# Antibody substitutions against a YhbY family RNA-binding protein

A leucine at the end of an arginine-rich helical stretch marks this site on a YhbY family RNA-binding protein from Verrucomicrobiota. The binder is an antibody Fv. All structures and binding effects here are model predictions, not experimental findings.

Target sequence: MNDTNSHAPESGSPPRGAWLRRLKGRAQLLEPVLKVGKAGLSPELLAALDEALAQHELVKVRFEHFKERERRKQLAAEMAARTGSHLIQQVGHVAVLFRARPADPQPPGH

Starting design: VH: QVQLVQSGAEVKKPGASVKVSCKASGYTFTSYYIHWVRQAPGQGLEWMGYIDPLFGTTKYNEKFRGKATMTSDTSASTAYMELSSLRSDDTAVYYCARYRLGTGYRIYWGQGTTVTVSS VL: DIVMTQSPSTLSASVGDRVTITCKASQDIDEFLAWYQQKPGKAPKLLISDASTLQSGVPSRFSGSGSGTEFTLTISSLQPDDFATYFCQQFLSLPLTFGQGTKLEIK

Here is the predicted structure of the unmutated complex.
Amino acid sequence: MNDTNSHAPESGSPPRGAWLRRLKGRAQLLEPVLKVGKAGLSPELLAALDEALAQHELVKVRFEHFKERERRKQLAAEMAARTGSHLIQQVGHVAVLFRARPADPQPPGH
Amino acid sequence: QVQLVQSGAEVKKPGASVKVSCKASGYTFTSYYIHWVRQAPGQGLEWMGYIDPLFGTTKYNEKFRGKATMTSDTSASTAYMELSSLRSDDTAVYYCARYRLGTGYRIYWGQGTTVTVSS
Amino acid sequence: DIVMTQSPSTLSASVGDRVTITCKASQDIDEFLAWYQQKPGKAPKLLISDASTLQSGVPSRFSGSGSGTEFTLTISSLQPDDFATYFCQQFLSLPLTFGQGTKLEIK
Repeated sequence: MNDTNSHAPESGSPPRGAWLRRLKGRAQLLEPVLKVGKAGLSPELLAALDEALAQHELVKVRFEHFKERERRKQLAAEMAARTGSHLIQQVGHVAVLFRARPADPQPPGH
Repeated sequence: QVQLVQSGAEVKKPGASVKVSCKASGYTFTSYYIHWVRQAPGQGLEWMGYIDPLFGTTKYNEKFRGKATMTSDTSASTAYMELSSLRSDDTAVYYCARYRLGTGYRIYWGQGTTVTVSS
Repeated sequence: DIVMTQSPSTLSASVGDRVTITCKASQDIDEFLAWYQQKPGKAPKLLISDASTLQSGVPSRFSGSGSGTEFTLTISSLQPDDFATYFCQQFLSLPLTFGQGTKLEIK
């Protein structure tokens, strides 16, 4: 399988256009795998998010607290900034983050 | 090279259960979802669900909720699917497949496991 | 659920023929469609992703087109290795669904 057949941008570039639309389509298939509790963006949460992004590129996160939309928006933007990822979608209590990874990781050799 | 190797064929009686394994190699097991798809004799393909090995989260086709249970063992790079309360119409070939959700590339399939349920 | 309907169910053709298989989705799936080839006793093999993107190692006589609700798989000059069953699959929404298949047979 060759990644050159996708319209993925270079690492670090914000997704846009057709690529962004495809990422939003993929997001519809995801379940949230991380939750933002009342402690907010704890070091443990950010470390787990960093690992999830490194493994999956596209990660859905659910806010368990923070009823005010503007606060959730601020926290989602902060998650993206602190992990070097892009916020591609936010609806209600769910945010979707994307960070491109290198081509298929090599199998563990050690 | 990416490989998914499934456990061997099973013959079961109605009411029994079966657990099919899918051992992955050639890639980082937690980097891709494992999907399960069945194919009844002479029929098309039917998606059963997926597991995310990194977090253990699952999503089932509603048709198979309560019938199928999907798990994984990261230390063995192996995904499992258990079928309970088998009936004759559970007779099928069951495939595991490595997917990244929402893409049509980098998909690898196991060789399939035939499960036959007969009296 | 998005229903995928293929036509024809069976197609008889000769080596060298141009063949076309159609897949229709019950709702707009944009370009989120894949085509698979399956030979007896084997797992499906991915031919085309995203409606038209040919996979590495797949002969260029295979092509796909379409978007929205109607898609085609075309084999421009049929070869002996191409006699198989072909499936489309949508990957826009869960549950992921497949067409019922088109069996391509020697006439």

Numbering is sequential along each chain. At the start, that leucine, target L29, meets both antibody chains. Light-chain aspartates pair with target R21 and R22, while heavy-chain loops cover target Q55 and H56. Each trial alters the running best, initially the starting design, and is compared with it.

## 1. Heavy-chain G104D

Q: Is the heavy-chain G104D variant predicted to bind the target worse?

A: No, far better. In CDR-H3, the glycine has no steady target contact, and the aspartate only brushes target E57. The pose shifts, however: heavy-chain R100 settles against target H56, heavy-chain L101 packs against target R26, and the backbone hydrogen bond to R26 passes from heavy-chain L101 to G102. Heavy-chain Y32 loses its hydrogen bond to target R101, and heavy-chain L54 leaves target A52.

Replacing a flexible glycine may favor a loop shape that fits better. This variant becomes the running best.

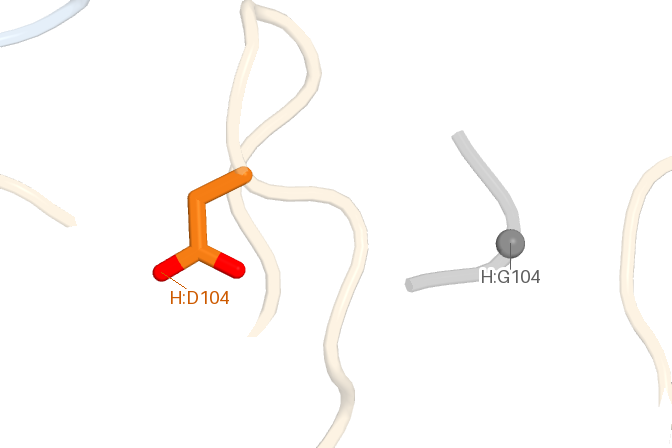
Heavy-chain G104D, with the old binder laid onto the new pose, the old residue gray and the new orange; target residues, blue in other close-ups, are too distant to draw. Only one of the repeated predictions is pictured each time, with dashes for its possible hydrogen bonds; only those that persist from model to model count as bonds in the text.

## 2. Heavy-chain Y105F and light-chain D30G

Q: Do heavy-chain Y105F and light-chain D30G confer improved recognition of the target in the model?

A: No; predicted recognition is essentially unaffected. In CDR-H3, phenylalanine lies against target R26 as tyrosine does, so that contact seems not to need the hydroxyl. In CDR-L1, glycine gives up the salt bridge to target R21, and light-chain E31 loses its own as well. Heavy-chain L101 regains a backbone hydrogen bond to target R26. The effects may be small or may cancel, and neither substitution is kept.

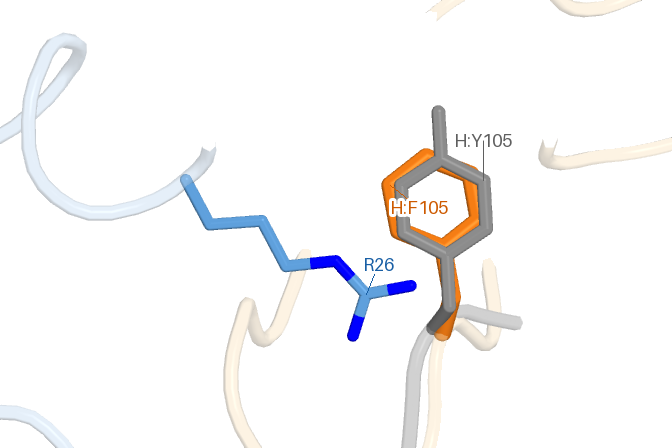
Heavy-chain Y105F beside target R26.

## 3. Heavy-chain Y50I and L54Y

Q: Is predicted binding better after heavy-chain Y50I and L54Y, or not?

A: It is not; it is worse. Both lie in CDR-H2. Isoleucine cannot make the tyrosine's hydrogen bonds to the backbone of target L29 and E31. At position 54, the new tyrosine keeps the leucine's contact with target Q55 but loses H56. Packing against target W19, E31 and H56 also thins elsewhere. Either substitution could be responsible, and both are dropped.

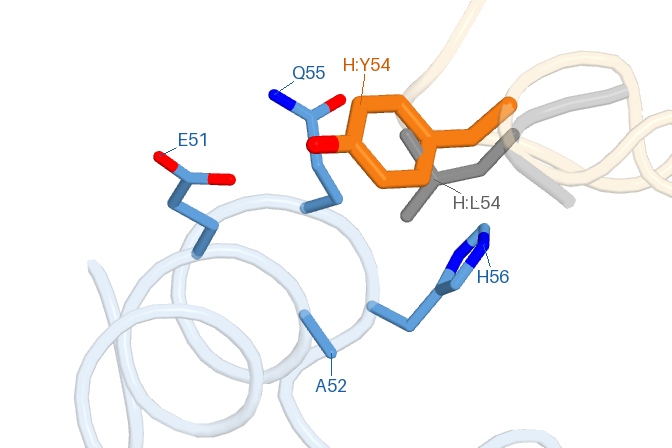
Heavy-chain L54Y among target E51, A52, Q55 and H56.

## 4. Heavy-chain S31N

Q: Is predicted binding increased, decreased or unchanged by heavy-chain S31N?

A: Greatly decreased. This CDR-H1 serine hydrogen-bonds to target Q55 through both backbone and side chain. Asparagine is also polar, but may be too large for that close arrangement. The variant cannot be placed reliably on the target, so this explanation is tentative. Serine stays.

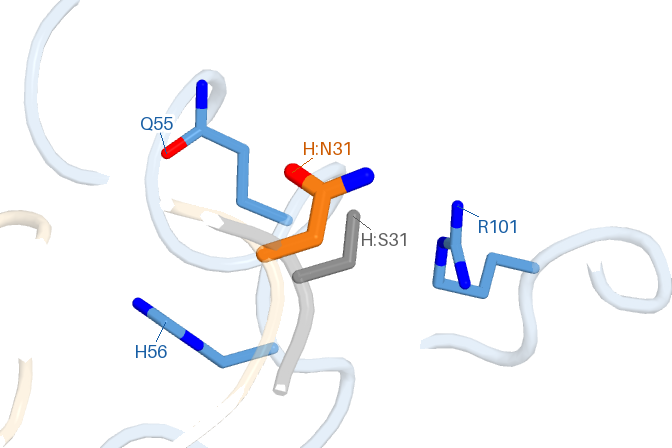
Heavy-chain S31N with target Q55, H56 and R101.

## 5. Heavy-chain Y99T

Q: Is the heavy-chain Y99T variant expected to bind the target worse?

A: Yes, far worse. The tyrosine has no lasting contact with the target, and the threonine variant yields no trustworthy pose, so contacts do not explain the loss. The ring may brace CDR-H3 in a way that a small, branched side chain cannot. Tyrosine is retained.

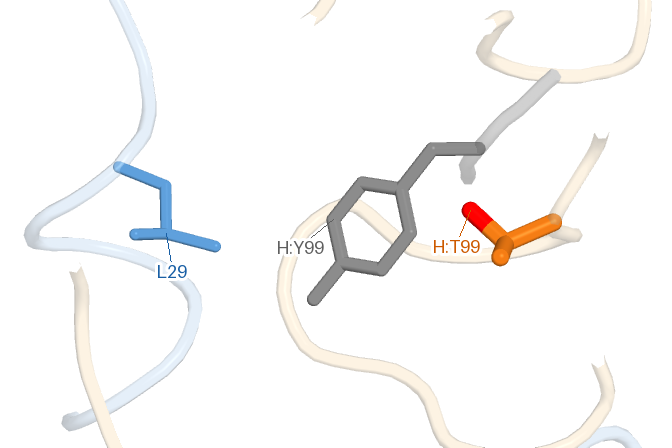
Heavy-chain Y99T with target L29.

## 6. Heavy-chain T30S and light-chain D30Y

Q: Do heavy-chain T30S and light-chain D30Y improve modelled recognition of the target?

A: No; it stays about the same. In CDR-H1, serine preserves threonine's hydroxyl and the hydrogen bond to target Q55. The light-chain tyrosine gives up the salt bridge to target R21 and finds no steady partner, suggesting that this bridge contributes little. Neither substitution is carried forward.

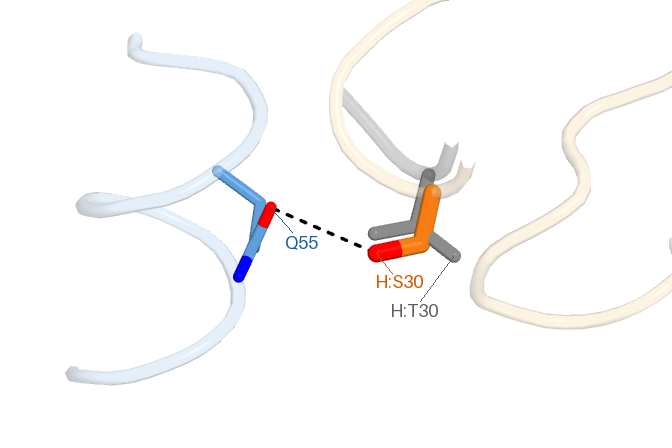
Heavy-chain T30S beside target Q55.

## 7. Heavy-chain Y32A

Q: Is computed binding better after heavy-chain Y32A, or not?

A: Better, yes, and by a wide margin. Tyrosine and alanine alike only graze target H56 from this CDR-H1 position. Elsewhere, heavy-chain L54 returns to target A52 and heavy-chain L101 recovers its backbone hydrogen bond to target R26, while heavy-chain R100 comes away from target H56.

Removing a bulky, little-used ring may let the neighboring loops seat better. The running best now carries heavy-chain Y32A and G104D.

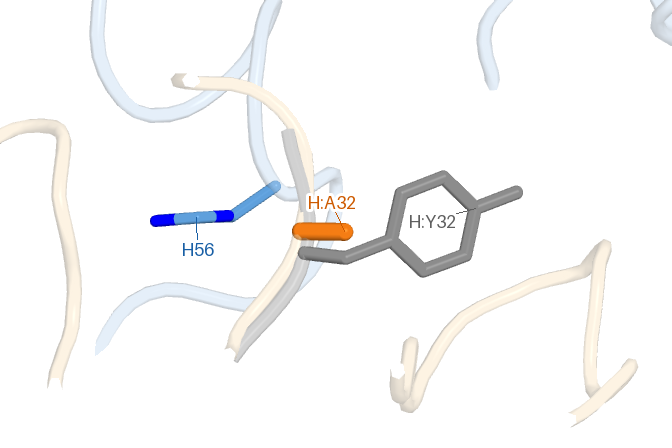
Heavy-chain Y32A near target H56.

## 8. Light-chain D50Y

Q: How is the predicted effect of light-chain D50Y on binding classified: increased, decreased or unchanged?

A: Roughly unchanged. The CDR-L2 aspartate rests against target R22 and forms salt bridges with R22 and R26. Tyrosine packs against both arginines and hydrogen-bonds to R26. Aromatic rings pair well with arginine's flat, charged end, which may make up for the lost charge. The running best keeps aspartate.

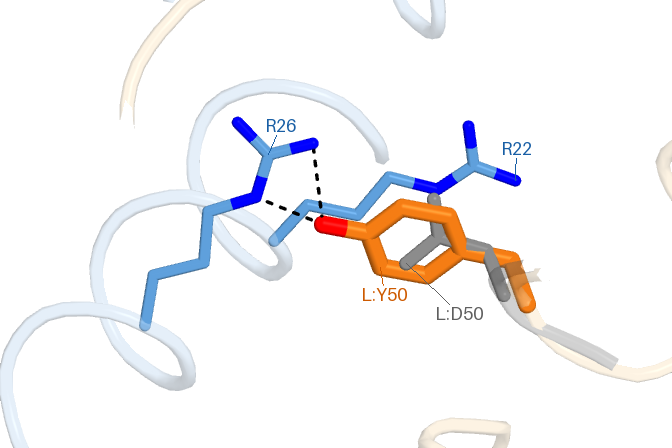
Light-chain D50Y with target R22 and R26.

## 9. Light-chain D50G

Q: Is the light-chain D50G variant predicted to bind the target worse?

A: Yes, much worse. Glycine engages neither target R22 nor R26. Packing is also lost between light-chain F32 and target G25, light-chain L96 and target L29, and heavy-chain Y33 and target L30. New contacts, including a salt bridge from light-chain D30 to target R22, apparently fail to compensate.

Together with the tyrosine result, this suggests that the position needs a side chain, charged or not, that engages the arginines. Aspartate stays.

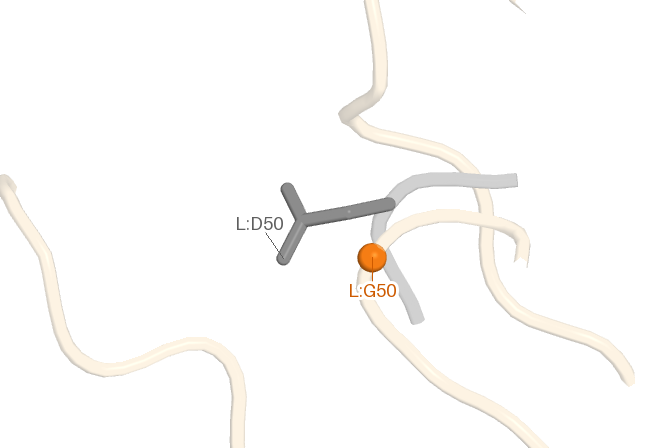
Light-chain D50G, with the old binder laid onto the new pose and no target residue near enough to draw.

## 10. Heavy-chain G102E

Q: Does heavy-chain G102E confer improved recognition of the target in the model?

A: No, predicted recognition worsens. This CDR-H3 glycine hydrogen-bonds to target R26 through its backbone. Glutamate loses that bond and brings a negative charge close to target E57, while heavy-chain T103 stops packing against E57. Repulsion is a plausible cause, since even an arginine-rich site has acidic spots. Glycine is retained.

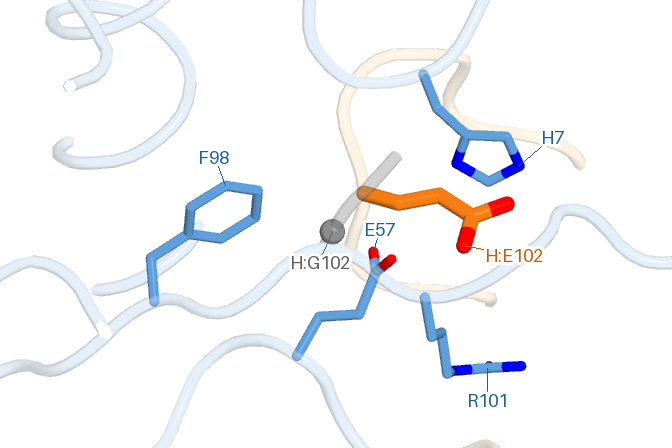
Heavy-chain G102E among target H7, E57, F98 and R101.

## 11. Heavy-chain Y105F and light-chain F91L

Q: Is predicted binding better after heavy-chain Y105F and light-chain F91L, or not?

A: Better, yes. In this background, heavy-chain Y105 only skims target R26, whereas phenylalanine packs against it. At light-chain position 91, in CDR-L3, both old and new residues hardly reach target L29, but neighboring light-chain L92 gains contact with target Q28. Closer packing along the helix may explain the gain, though neither substitution can be credited alone. Both join the running best.

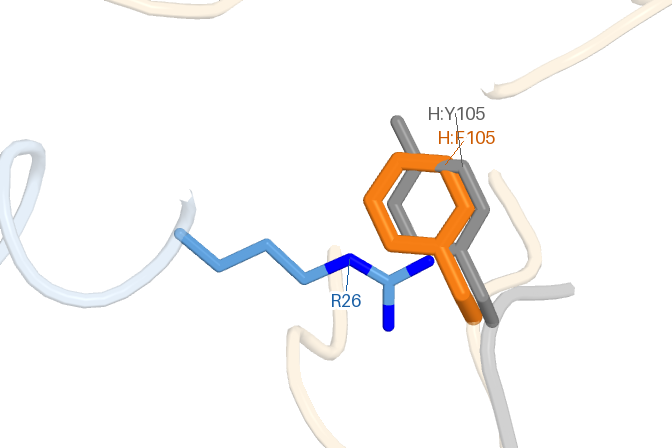
Heavy-chain Y105F shown with target R26.

## 12. Light-chain D30G

Q: Does light-chain D30G leave computed binding increased, decreased or unchanged?

A: Essentially unchanged. Glycine removes the salt bridge to target R21, and no new contact replaces it. With the substitution now tested alone, the bridge looks dispensable, perhaps because water competes for both charges. The running best stands.

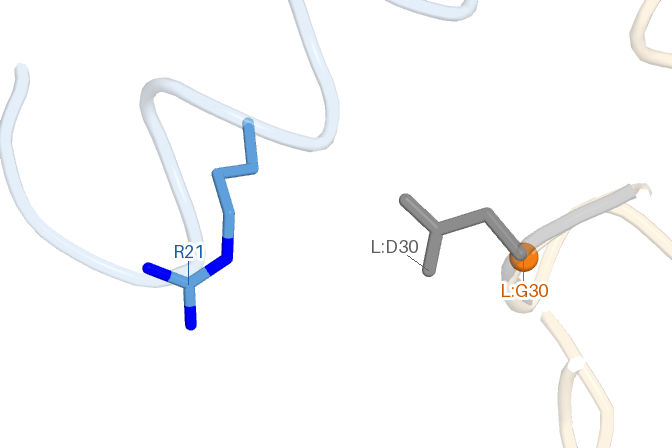
Light-chain D30G near target R21.

## 13. Heavy-chain T30Q

Q: Is the heavy-chain T30Q variant expected to bind the target worse?

A: No, about equally well. Glutamine packs against target Q55 where threonine hydrogen-bonds to it. Heavy-chain S31 loses its backbone bond to that residue, and light-chain L92 leaves target Q28. The new packing may offset these losses. Threonine is kept.

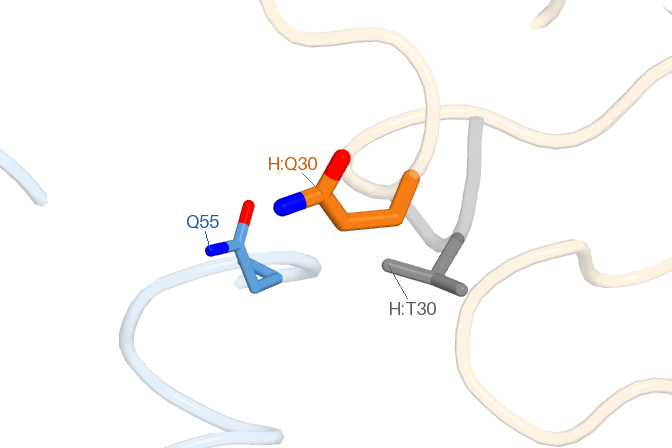
Heavy-chain T30Q beside target Q55.

## 14. Light-chain S93Y

Q: Does light-chain S93Y improve predicted recognition of the target?

A: No; it is practically unaffected. At this CDR-L3 position, serine and tyrosine both make only glancing contact with target L29. The ring seems to be accommodated without adding useful packing, and it is not carried forward.

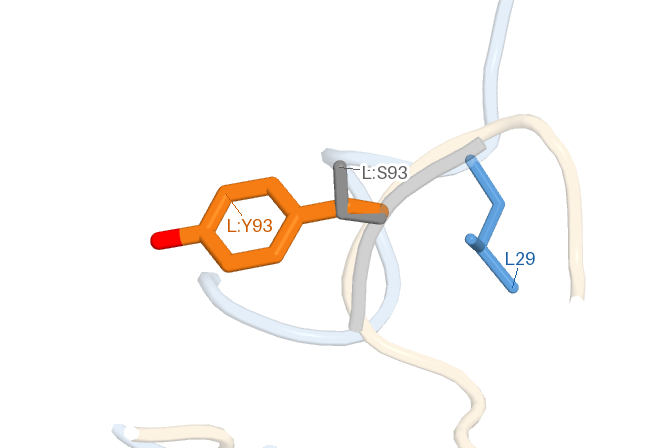
Light-chain S93Y near target L29.

## 15. Heavy-chain Y50D

Q: Is modelled binding better after heavy-chain Y50D, or not?

A: Not better; about the same. Aspartate loses the hydrogen bond to the backbone of target L29. The salt bridge from heavy-chain K59 to target E31 also goes, as do contacts from heavy-chain S31 to target H56 and heavy-chain Y33 to target L30. The contacts do not explain this tolerance. It does suggest that losing the tyrosine's hydrogen bonding is not enough to account for trial 3, although the replacement and background differ. Tyrosine stays.

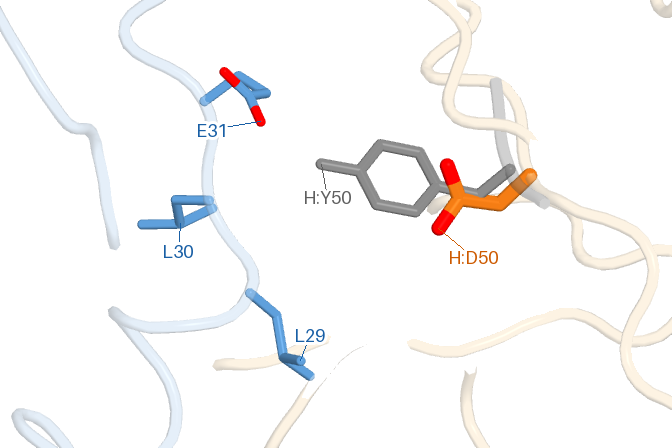
Heavy-chain Y50D with target L29, L30 and E31.

## The overall best design

The best design carries heavy-chain Y32A, G104D and Y105F with light-chain F91L. It is predicted to bind far better than the start, and its interface is modelled with confidence.

Final sequence: VH: QVQLVQSGAEVKKPGASVKVSCKASGYTFTSAYIHWVRQAPGQGLEWMGYIDPLFGTTKYNEKFRGKATMTSDTSASTAYMELSSLRSDDTAVYYCARYRLGTDFRIYWGQGTTVTVSS VL: DIVMTQSPSTLSASVGDRVTITCKASQDIDEFLAWYQQKPGKAPKLLISDASTLQSGVPSRFSGSGSGTEFTLTISSLQPDDFATYFCQQLLSLPLTFGQGTKLEIK

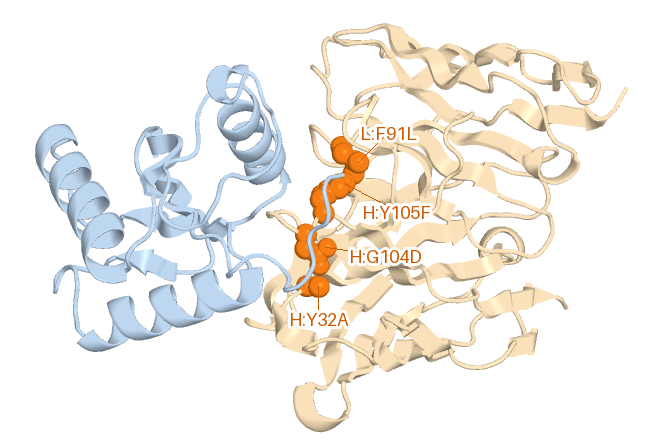
The whole final complex, with the target pale blue, the binder pale orange and side chains that differ from the start as orange spheres.

## What this target wants from a binder

The predictions favor engaging target R22 and R26. Light-chain position 50 can do so with aspartate or tyrosine, while R26 also meets the ring of heavy-chain F105 and the backbone of heavy-chain L101 and G102. In the best design, leucines from both chains surround target L29, heavy-chain F55 covers target V33, L34 and A52, and heavy-chain T103 fits against target W19, E57 and F98, though these contacts are not tested directly.

Near target Q55 and H56, the predictions favor small heavy-chain residues: serine at 31 and alanine at 32. They also favor heavy-chain Y99 and D104, possibly for loop shape, and heavy-chain F105 paired with light-chain L91. Heavy-chain position 30 and light-chain positions 30 and 93 tolerate the alternatives tried.

The changes to avoid, by the same predictions, are stripping the side chain from light-chain position 50, placing glutamate at heavy-chain 102 beside target E57, and making heavy-chain S31N, Y99T or the Y50I and L54Y pair.